# Changing a minibinder against a DUF861 domain-containing protein

The target is a DUF861 domain-containing protein from Actinomycetota.

Target sequence: MPLTVAGITVTDPLGISLEVIGPKPNTLAGAPVESAHEIYAEGRLAIGVWEVTPGSFTTVKNGVSELMHFIAGSGTIVGNDGTTTLIAPGVVLITPDGWSGTWHVSETVRKVYAIVATG

Starting binder sequence: SRRILTADVVVAGQRVVAELDERGRPVRATASGGDLTPWEDLSEAERLRVARARNAARADGIDLARLVAEPIASVTYTEDPDGTVTVVRVRR

Modelled complex:
């Protein structure tokens, strides 16, 4: 058995087809719908591409931490700690276990994410 | 009124179980075999896995003859006009 494993390349994360999940839970405004495609999952790690359409909603991180690399869209994310993140292509947001906040999506947001179960 | 449907679909070797409301939307689920968790408390990765299992069951639900031959259980969600939900199949 070789001492290495294959890497995974996603050449077009902006163009990859996503499966519709459904209405975003905890919606405050609009009718945001989330979609995603799982690229890789092993043990406590899940990596994929995710999208949400315009609207506002709350989220919490409970038992997970998440790295988000935004690649399309616009809006803001207001953490309950008082910080504000402007959603734009190239921005990275890390939400540690215990983080909570509110998203305000203006233009459909697409991100590459990595989620690690920490509970 | 609220309806309970257990979806038992293998996706990437993982079992998915979900409780659904009368419109077929998950209200609690697990993608890891643990206790059912409120939908809003799942991560997007977990919600995706539940959604994929639901979509796969819907896509396969109209071909019951093929399901009989398979070793893997799938759940067909069908919402009749009277709100009846049909669950089909046994894992071998």

All structures and binding effects described here are predicted by computation, and none has been measured.

## Step 1: E40L

The starting design is the first baseline. It cannot be placed reliably on the target, so its residues have no dependable contacts. This change turns E40, an acidic residue in a binder loop, into a hydrophobic leucine.

The variant is predicted to bind more weakly. Its placement is also uncertain, so contacts cannot explain the loss, and the baseline stays.

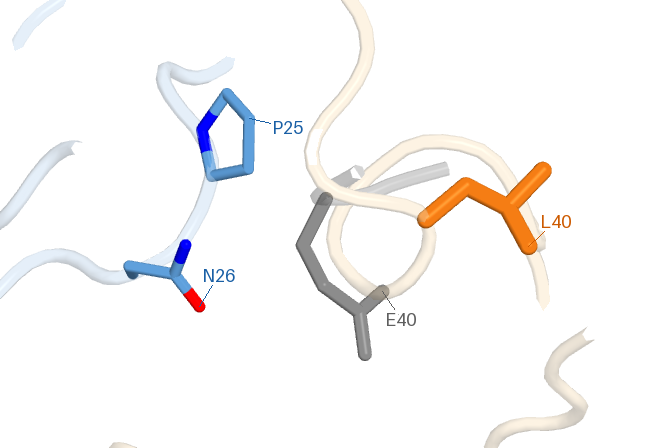
Binder change E40L near target P25 and N26, with the old side chain in gray, the new one in orange and target residues in blue. Each close-up shows one of several predicted models, with close polar atoms joined by dashes; the text goes by what most predictions agree on, which may be fewer bonds.

## Step 2: R49Y

R49, in the binder's first helix, has no known partner. Tyrosine replaces its flexible, positively charged side chain with a neutral aromatic ring.

This is expected to hurt binding and is dropped. No trustworthy binding arrangement emerges to show why.

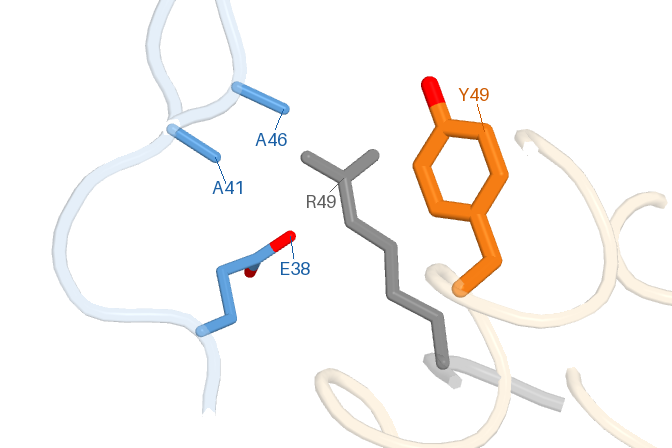
Binder change R49Y with target E38, A41 and A46.

## Step 3: R49S

The same binder arginine becomes serine, which is small and polar.

By the score, the variant is inferior, and its position on the target remains unresolved. Both a bulky and a small neutral residue lose out, which suggests that arginine's charge or reach is useful. R49 stays.

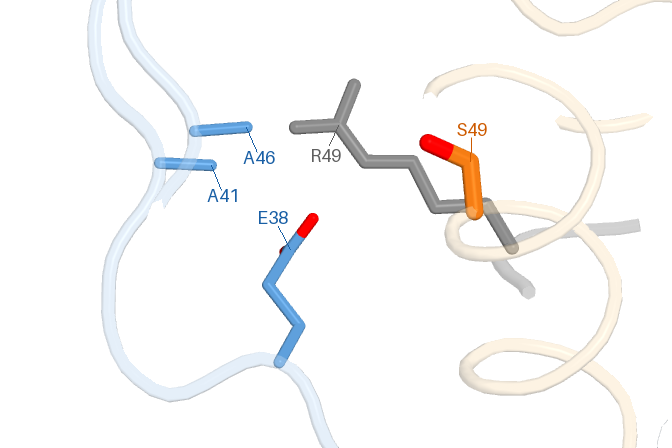
Binder change R49S with target E38, A41 and A46.

## Step 4: E40I, A51H, R52K and N55S

Binder loop residue E40 becomes isoleucine. In the first helix, A51 grows to histidine, R52 becomes lysine and N55 shrinks to serine. None of the four has an established contact.

The combination is predicted to diminish binding and is set aside. With no reliable placement and four simultaneous changes, the loss cannot be traced to any one of them.

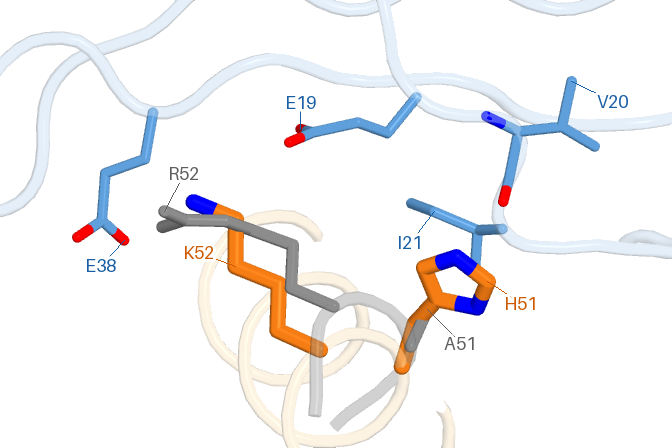
Binder changes A51H and R52K with target E19, V20, I21 and E38.

## Step 5: E44W

E44 lies near the start of the binder's first helix, with its partners still undefined. Tryptophan removes its negative charge and adds a large ring system.

Predicted binding is weaker, so E44 remains. The added hydrophobic surface does not settle the binder onto a site, and the cause of the loss is unclear.

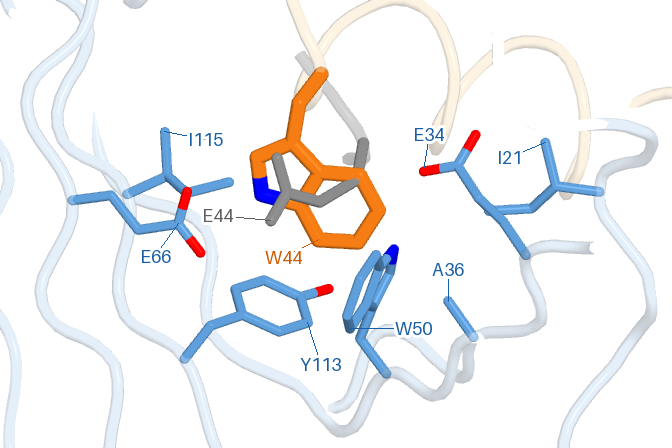
Binder change E44W with target I21, E34, A36, W50, E66, Y113 and I115.

## Step 6: L48E

One helical turn further along the binder, L48 also lacks dependable contacts. Glutamate puts a negative charge in place of its hydrocarbon side chain.

The variant is inferior by the score and is discarded. Its placement is unreliable, so the idea that this position needs a nonpolar residue is only a guess.

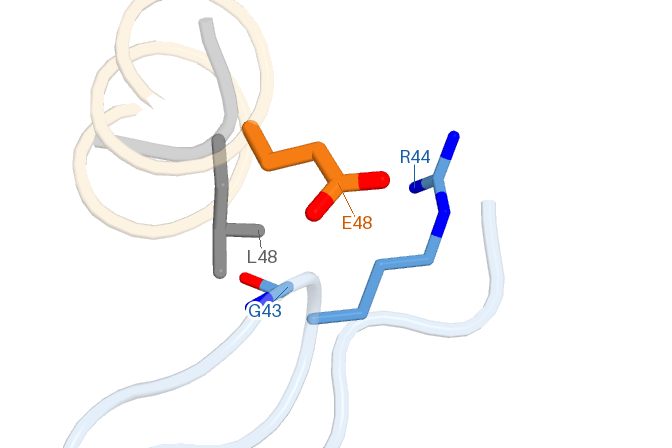
Binder change L48E with target G43 and R44, the old binder laid onto the new pose.

## Step 7: L48W

Binder L48 now becomes tryptophan, which is also hydrophobic but much larger.

This change is expected to hurt binding, and leucine is retained. Again there is no dependable interface to inspect. Size or shape may matter here as well as hydrophobicity.

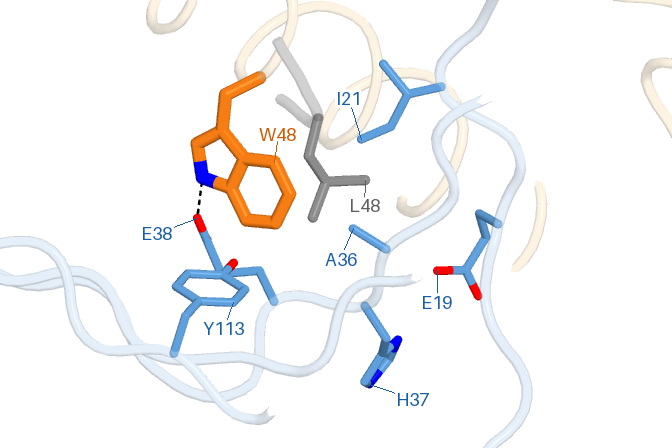
Binder change L48W with target E19, I21, A36, H37, E38 and Y113.

## Step 8: R52K

R52, in the binder's first helix and without an assigned partner, becomes lysine. The positive charge remains, but a compact amine replaces the broad guanidinium group.

The variant is predicted to bind far more tightly and becomes the baseline. The binder now has a credible position, with its first helix lying against target strands and K52 resting on target E19.

Lysine may fit beside that glutamate more easily than arginine, although this one contact hardly explains so large a gain. The same change is part of step 4, so one or more of its companions there probably cancels the benefit.

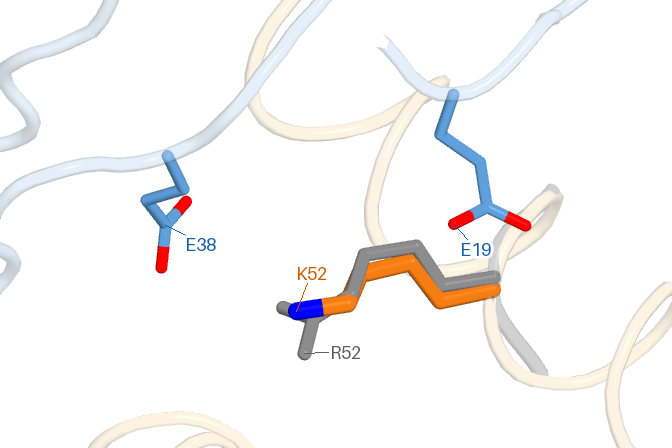
Binder change R52K with target E19 and E38.

## Step 9: R49H, K52R, R54K and N55R

All four changes fall in the binder's first helix. In the baseline, R49 forms a salt bridge with target E38, and K52 lies against target E19. R54 hydrogen-bonds to the backbone of target V20 and I21, while N55 both touches and hydrogen-bonds to target E19.

Predicted binding falls sharply, and the baseline stands. The binder no longer has a reliable placement. Restoring R52 undoes step 8 and might be enough to cause this, but the other changes also disturb polar contacts, and their effects cannot be separated.

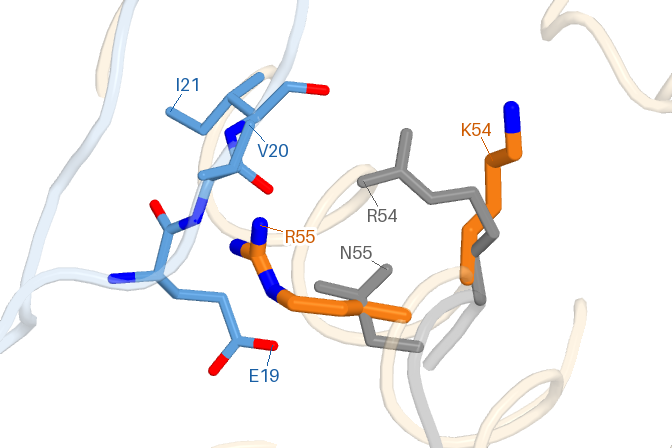
Binder changes N55R and R54K with target E19, V20 and I21, the variant laid onto the baseline's pose.

## Step 10: E40L, E44K, R49T and A51M

Binder E40 only grazes the target loop at P25 and N26. Binder E44 lies against target W50, Y113 and I115 and forms a salt bridge with target K111, despite the nearby negative charge of target E66. Binder R49 pairs with target E38, and binder A51 sits against target I21.

Together, these changes are expected to hurt binding badly, and none is kept. The interface becomes uncertain. Giving up both salt bridges and crowding target I21 with methionine are plausible causes, though neither is isolated.

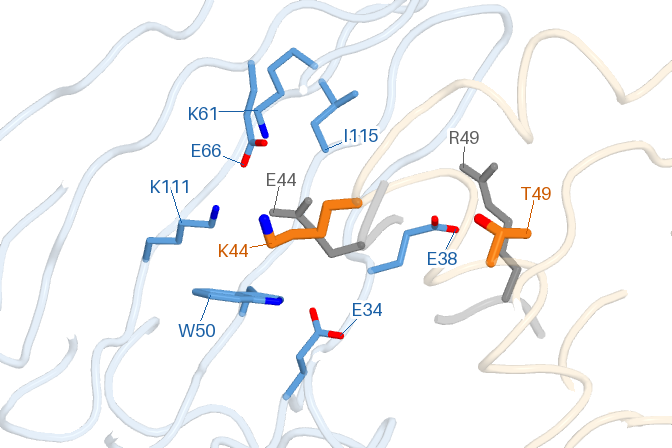
Binder changes E44K and R49T with target E34, E38, W50, K61, E66, K111 and I115.

## Step 11: E44R

Arginine reverses the charge of binder E44, which lies on target W50, Y113 and I115, pairs with K111 and sits close to E66.

The variant is predicted to bind more weakly, so glutamate stays. Binder R44 still touches target W50 and Y113 and gains a salt bridge with E66, but it loses I115 and sits near the positive charges of K61 and K111. Further along the helix, binder L48 loses target H37 and E38, and binder R49 loses its salt bridge.

This part of the target carries both charges. The new ion pair apparently does not make up for the repulsion and the contacts lost elsewhere.

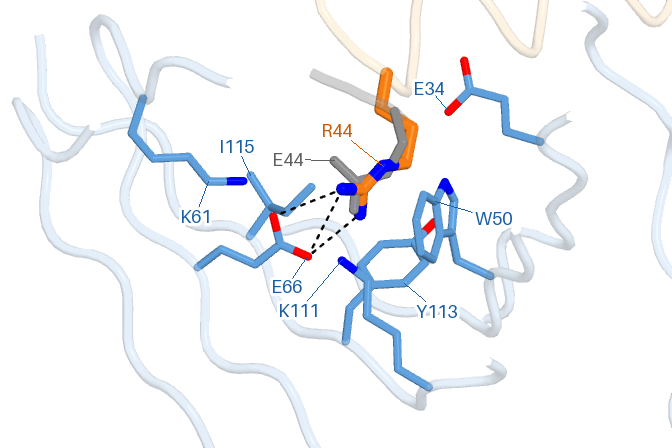
Binder change E44R with target E34, W50, K61, E66, K111, Y113 and I115.

## Step 12: L48I

Binder L48 nestles among target E19, I21, A36, H37 and E38. Isoleucine has the same size but branches closer to the backbone.

The change is predicted to diminish binding and is not carried forward. Binder I48 touches only target A36 and Y113. Binder W39 gains a contact with target I21, while binder K52 loses E19. The altered shape seems to shift the packing of neighboring residues too, which may account for the loss.

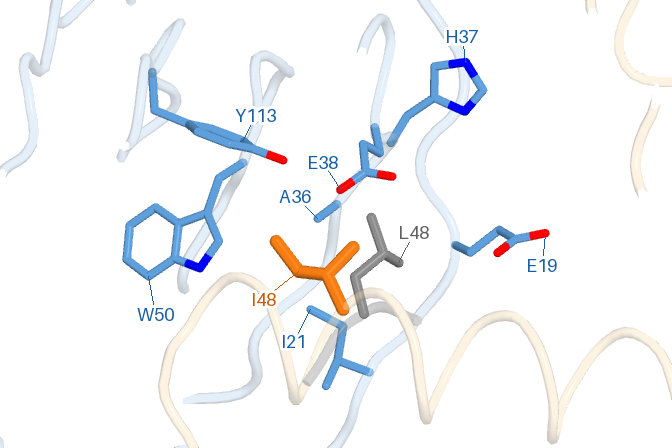
Binder change L48I with target E19, I21, A36, H37, E38, W50 and Y113.

## Step 13: E44A

Alanine trims binder E44 to a methyl group. This removes the charge near target K111 and E66, along with the length that reaches W50, Y113 and I115.

By the score, the variant is far inferior, and it is rejected. It cannot be placed reliably. Any relief from repulsion by target E66 seems outweighed by the missing packing and salt bridge. Arginine, which keeps some of that packing, costs less.

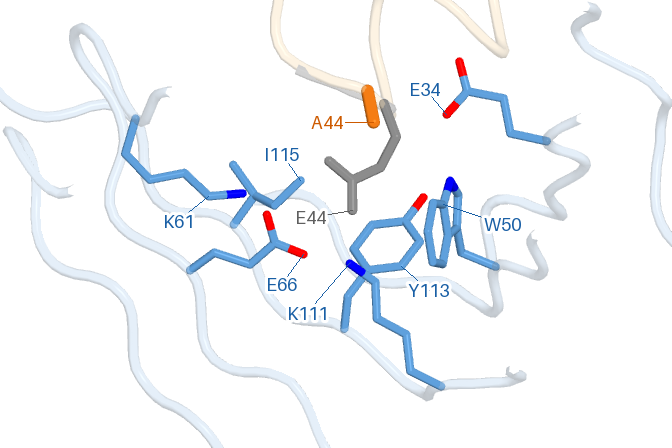
Binder change E44A with target E34, W50, K61, E66, K111, Y113 and I115, the variant laid onto the baseline's pose.

## Step 14: A51D

The methyl group of binder A51 rests on target I21. Aspartate makes this helix position larger and negatively charged.

Much weaker binding is predicted, so alanine stays. The binder loses its well-defined position. A carboxylate pressed against isoleucine would give up water without gaining a polar partner, and the extra bulk may not fit either.

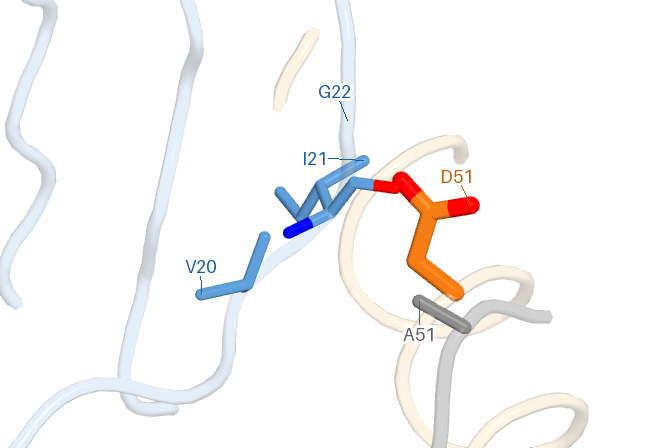
Binder change A51D with target V20, I21 and G22, the variant laid onto the baseline's pose.

## Step 15: Q14E, S43N, L48V and V90T

Q14, in the binder's second strand, brushes target G43, and binder loop residue S43 brushes target I115. Binder L48 touches target E19, I21, A36, H37 and E38. V90, in the binder's sixth strand, has no persistent target contact.

Predicted binding is essentially unchanged, and the baseline is kept. Binder E14 and T90 make no lasting contacts, N43 settles against target I115, and V48 reaches just target I21 and A36. Elsewhere, binder W39 meets target I21, the binder's E40 backbone hydrogen-bonds to target N26, and binder R49 lies against target E38.

These gains may offset valine's shorter reach. Fewer contacts at position 48 therefore need not mean a poorer design, although valine is not tested alone.

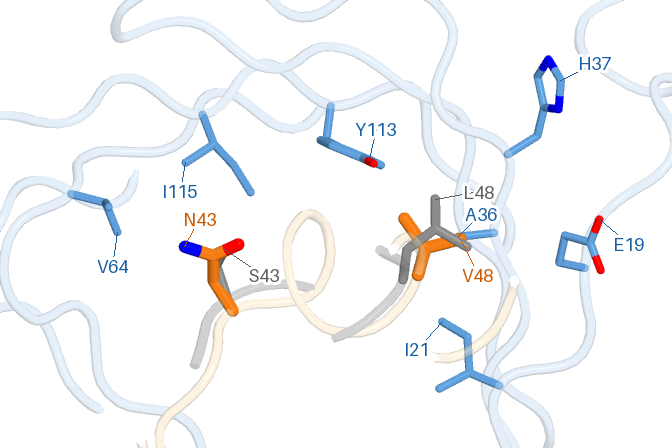
Binder changes L48V and S43N with target E19, I21, A36, H37, V64, Y113 and I115.

## Step 16: R47M

R47, in the binder's first helix, forms a salt bridge with target E34 and lies on P25, close to the positive charge of K24. Methionine is also long and flexible, but uncharged.

This is expected to hurt binding severely, and R47 is retained. No dependable interface remains. The pairing with target E34 probably matters more than any repulsion from K24.

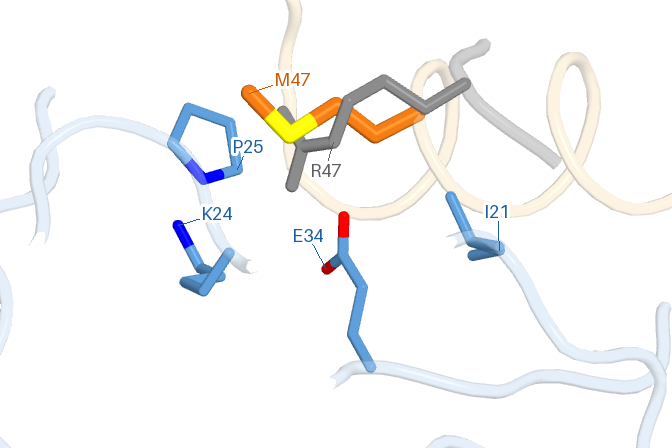
Binder change R47M with target I21, K24, P25 and E34, the variant laid onto the baseline's pose.

## Step 17: D60A, P71G, E79V and V90T

Binder D60 is in the first helix, P71 in a loop, E79 in the fourth strand and V90 in the sixth. None is in regular contact with the target.

The set is predicted to boost binding greatly and becomes the baseline. The new residues make no lasting target contacts either, so direct interactions do not explain the gain.

The effect may come through the binder's own fold, since alanine generally suits helices, valine and threonine suit strands, and glycine frees a loop. Removing two negative charges could also help against an acidic site. No single change can be credited.

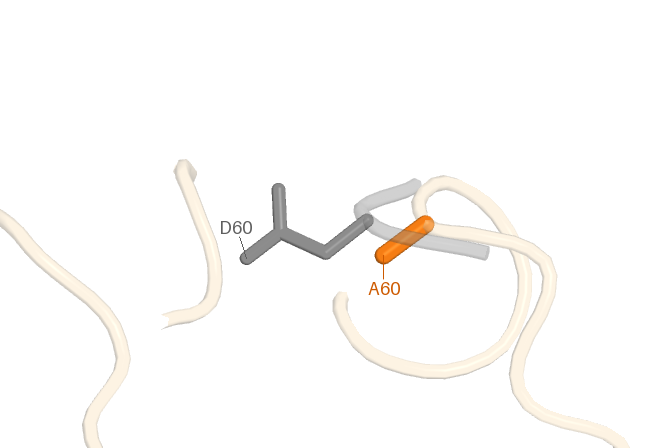
Binder change D60A, with no target residue close enough to be drawn.

## The best design

The best design carries R52K, D60A, P71G, E79V and V90T. It is far superior to the start by the score, and its interface is predicted with confidence.

Final binder sequence: SRRILTADVVVAGQRVVAELDERGRPVRATASGGDLTPWEDLSEAERLRVAKARNAARAAGIDLARLVAEGIASVTYTVDPDGTVTVVRTRR

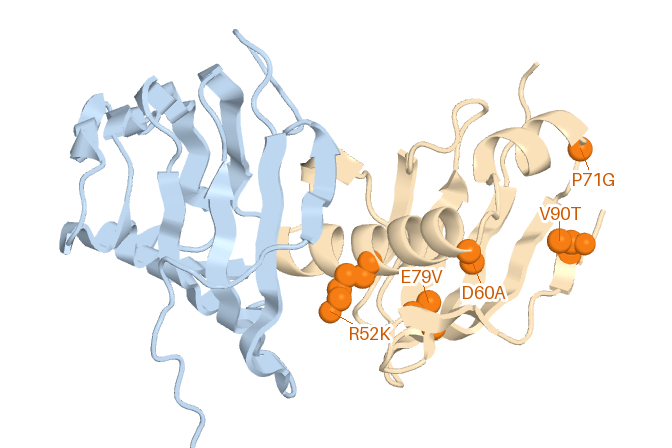
The whole final complex, with the target in pale blue, the binder in pale orange and side chains that differ from the start as orange spheres.

## What this target wants from a binder

The predictions favor a helix laid across the target's strands, with binder positions 43 to 55 carrying the interface. At its center, they favor a medium-sized aliphatic residue at 48, best supported as leucine, against target I21, A36, H37 and E38. A small nonpolar residue at 51 sits against target I21.

Around this center, they favor matched charges: binder E44 with target K111, binder R47 with target E34, and binder R49 with target E38. Binder E44 also lies on target W50, Y113 and I115, with binder S43 beside it on I115. At position 52, lysine is strongly preferred to arginine next to target E19. Binder R54 hydrogen-bonds to the backbone of target V20 and I21, and binder N55 to target E19 and the V20 backbone, though neither is tested alone.

The predictions argue against shortening or reversing the charge of binder E44, neutralizing R47 or R49, and placing an acid at 51. Glutamate, tryptophan and isoleucine are all disfavored at 48. Away from the interface, they favor keeping A60, G71, V79 and T90 together, since the modelled benefit is known only for the set.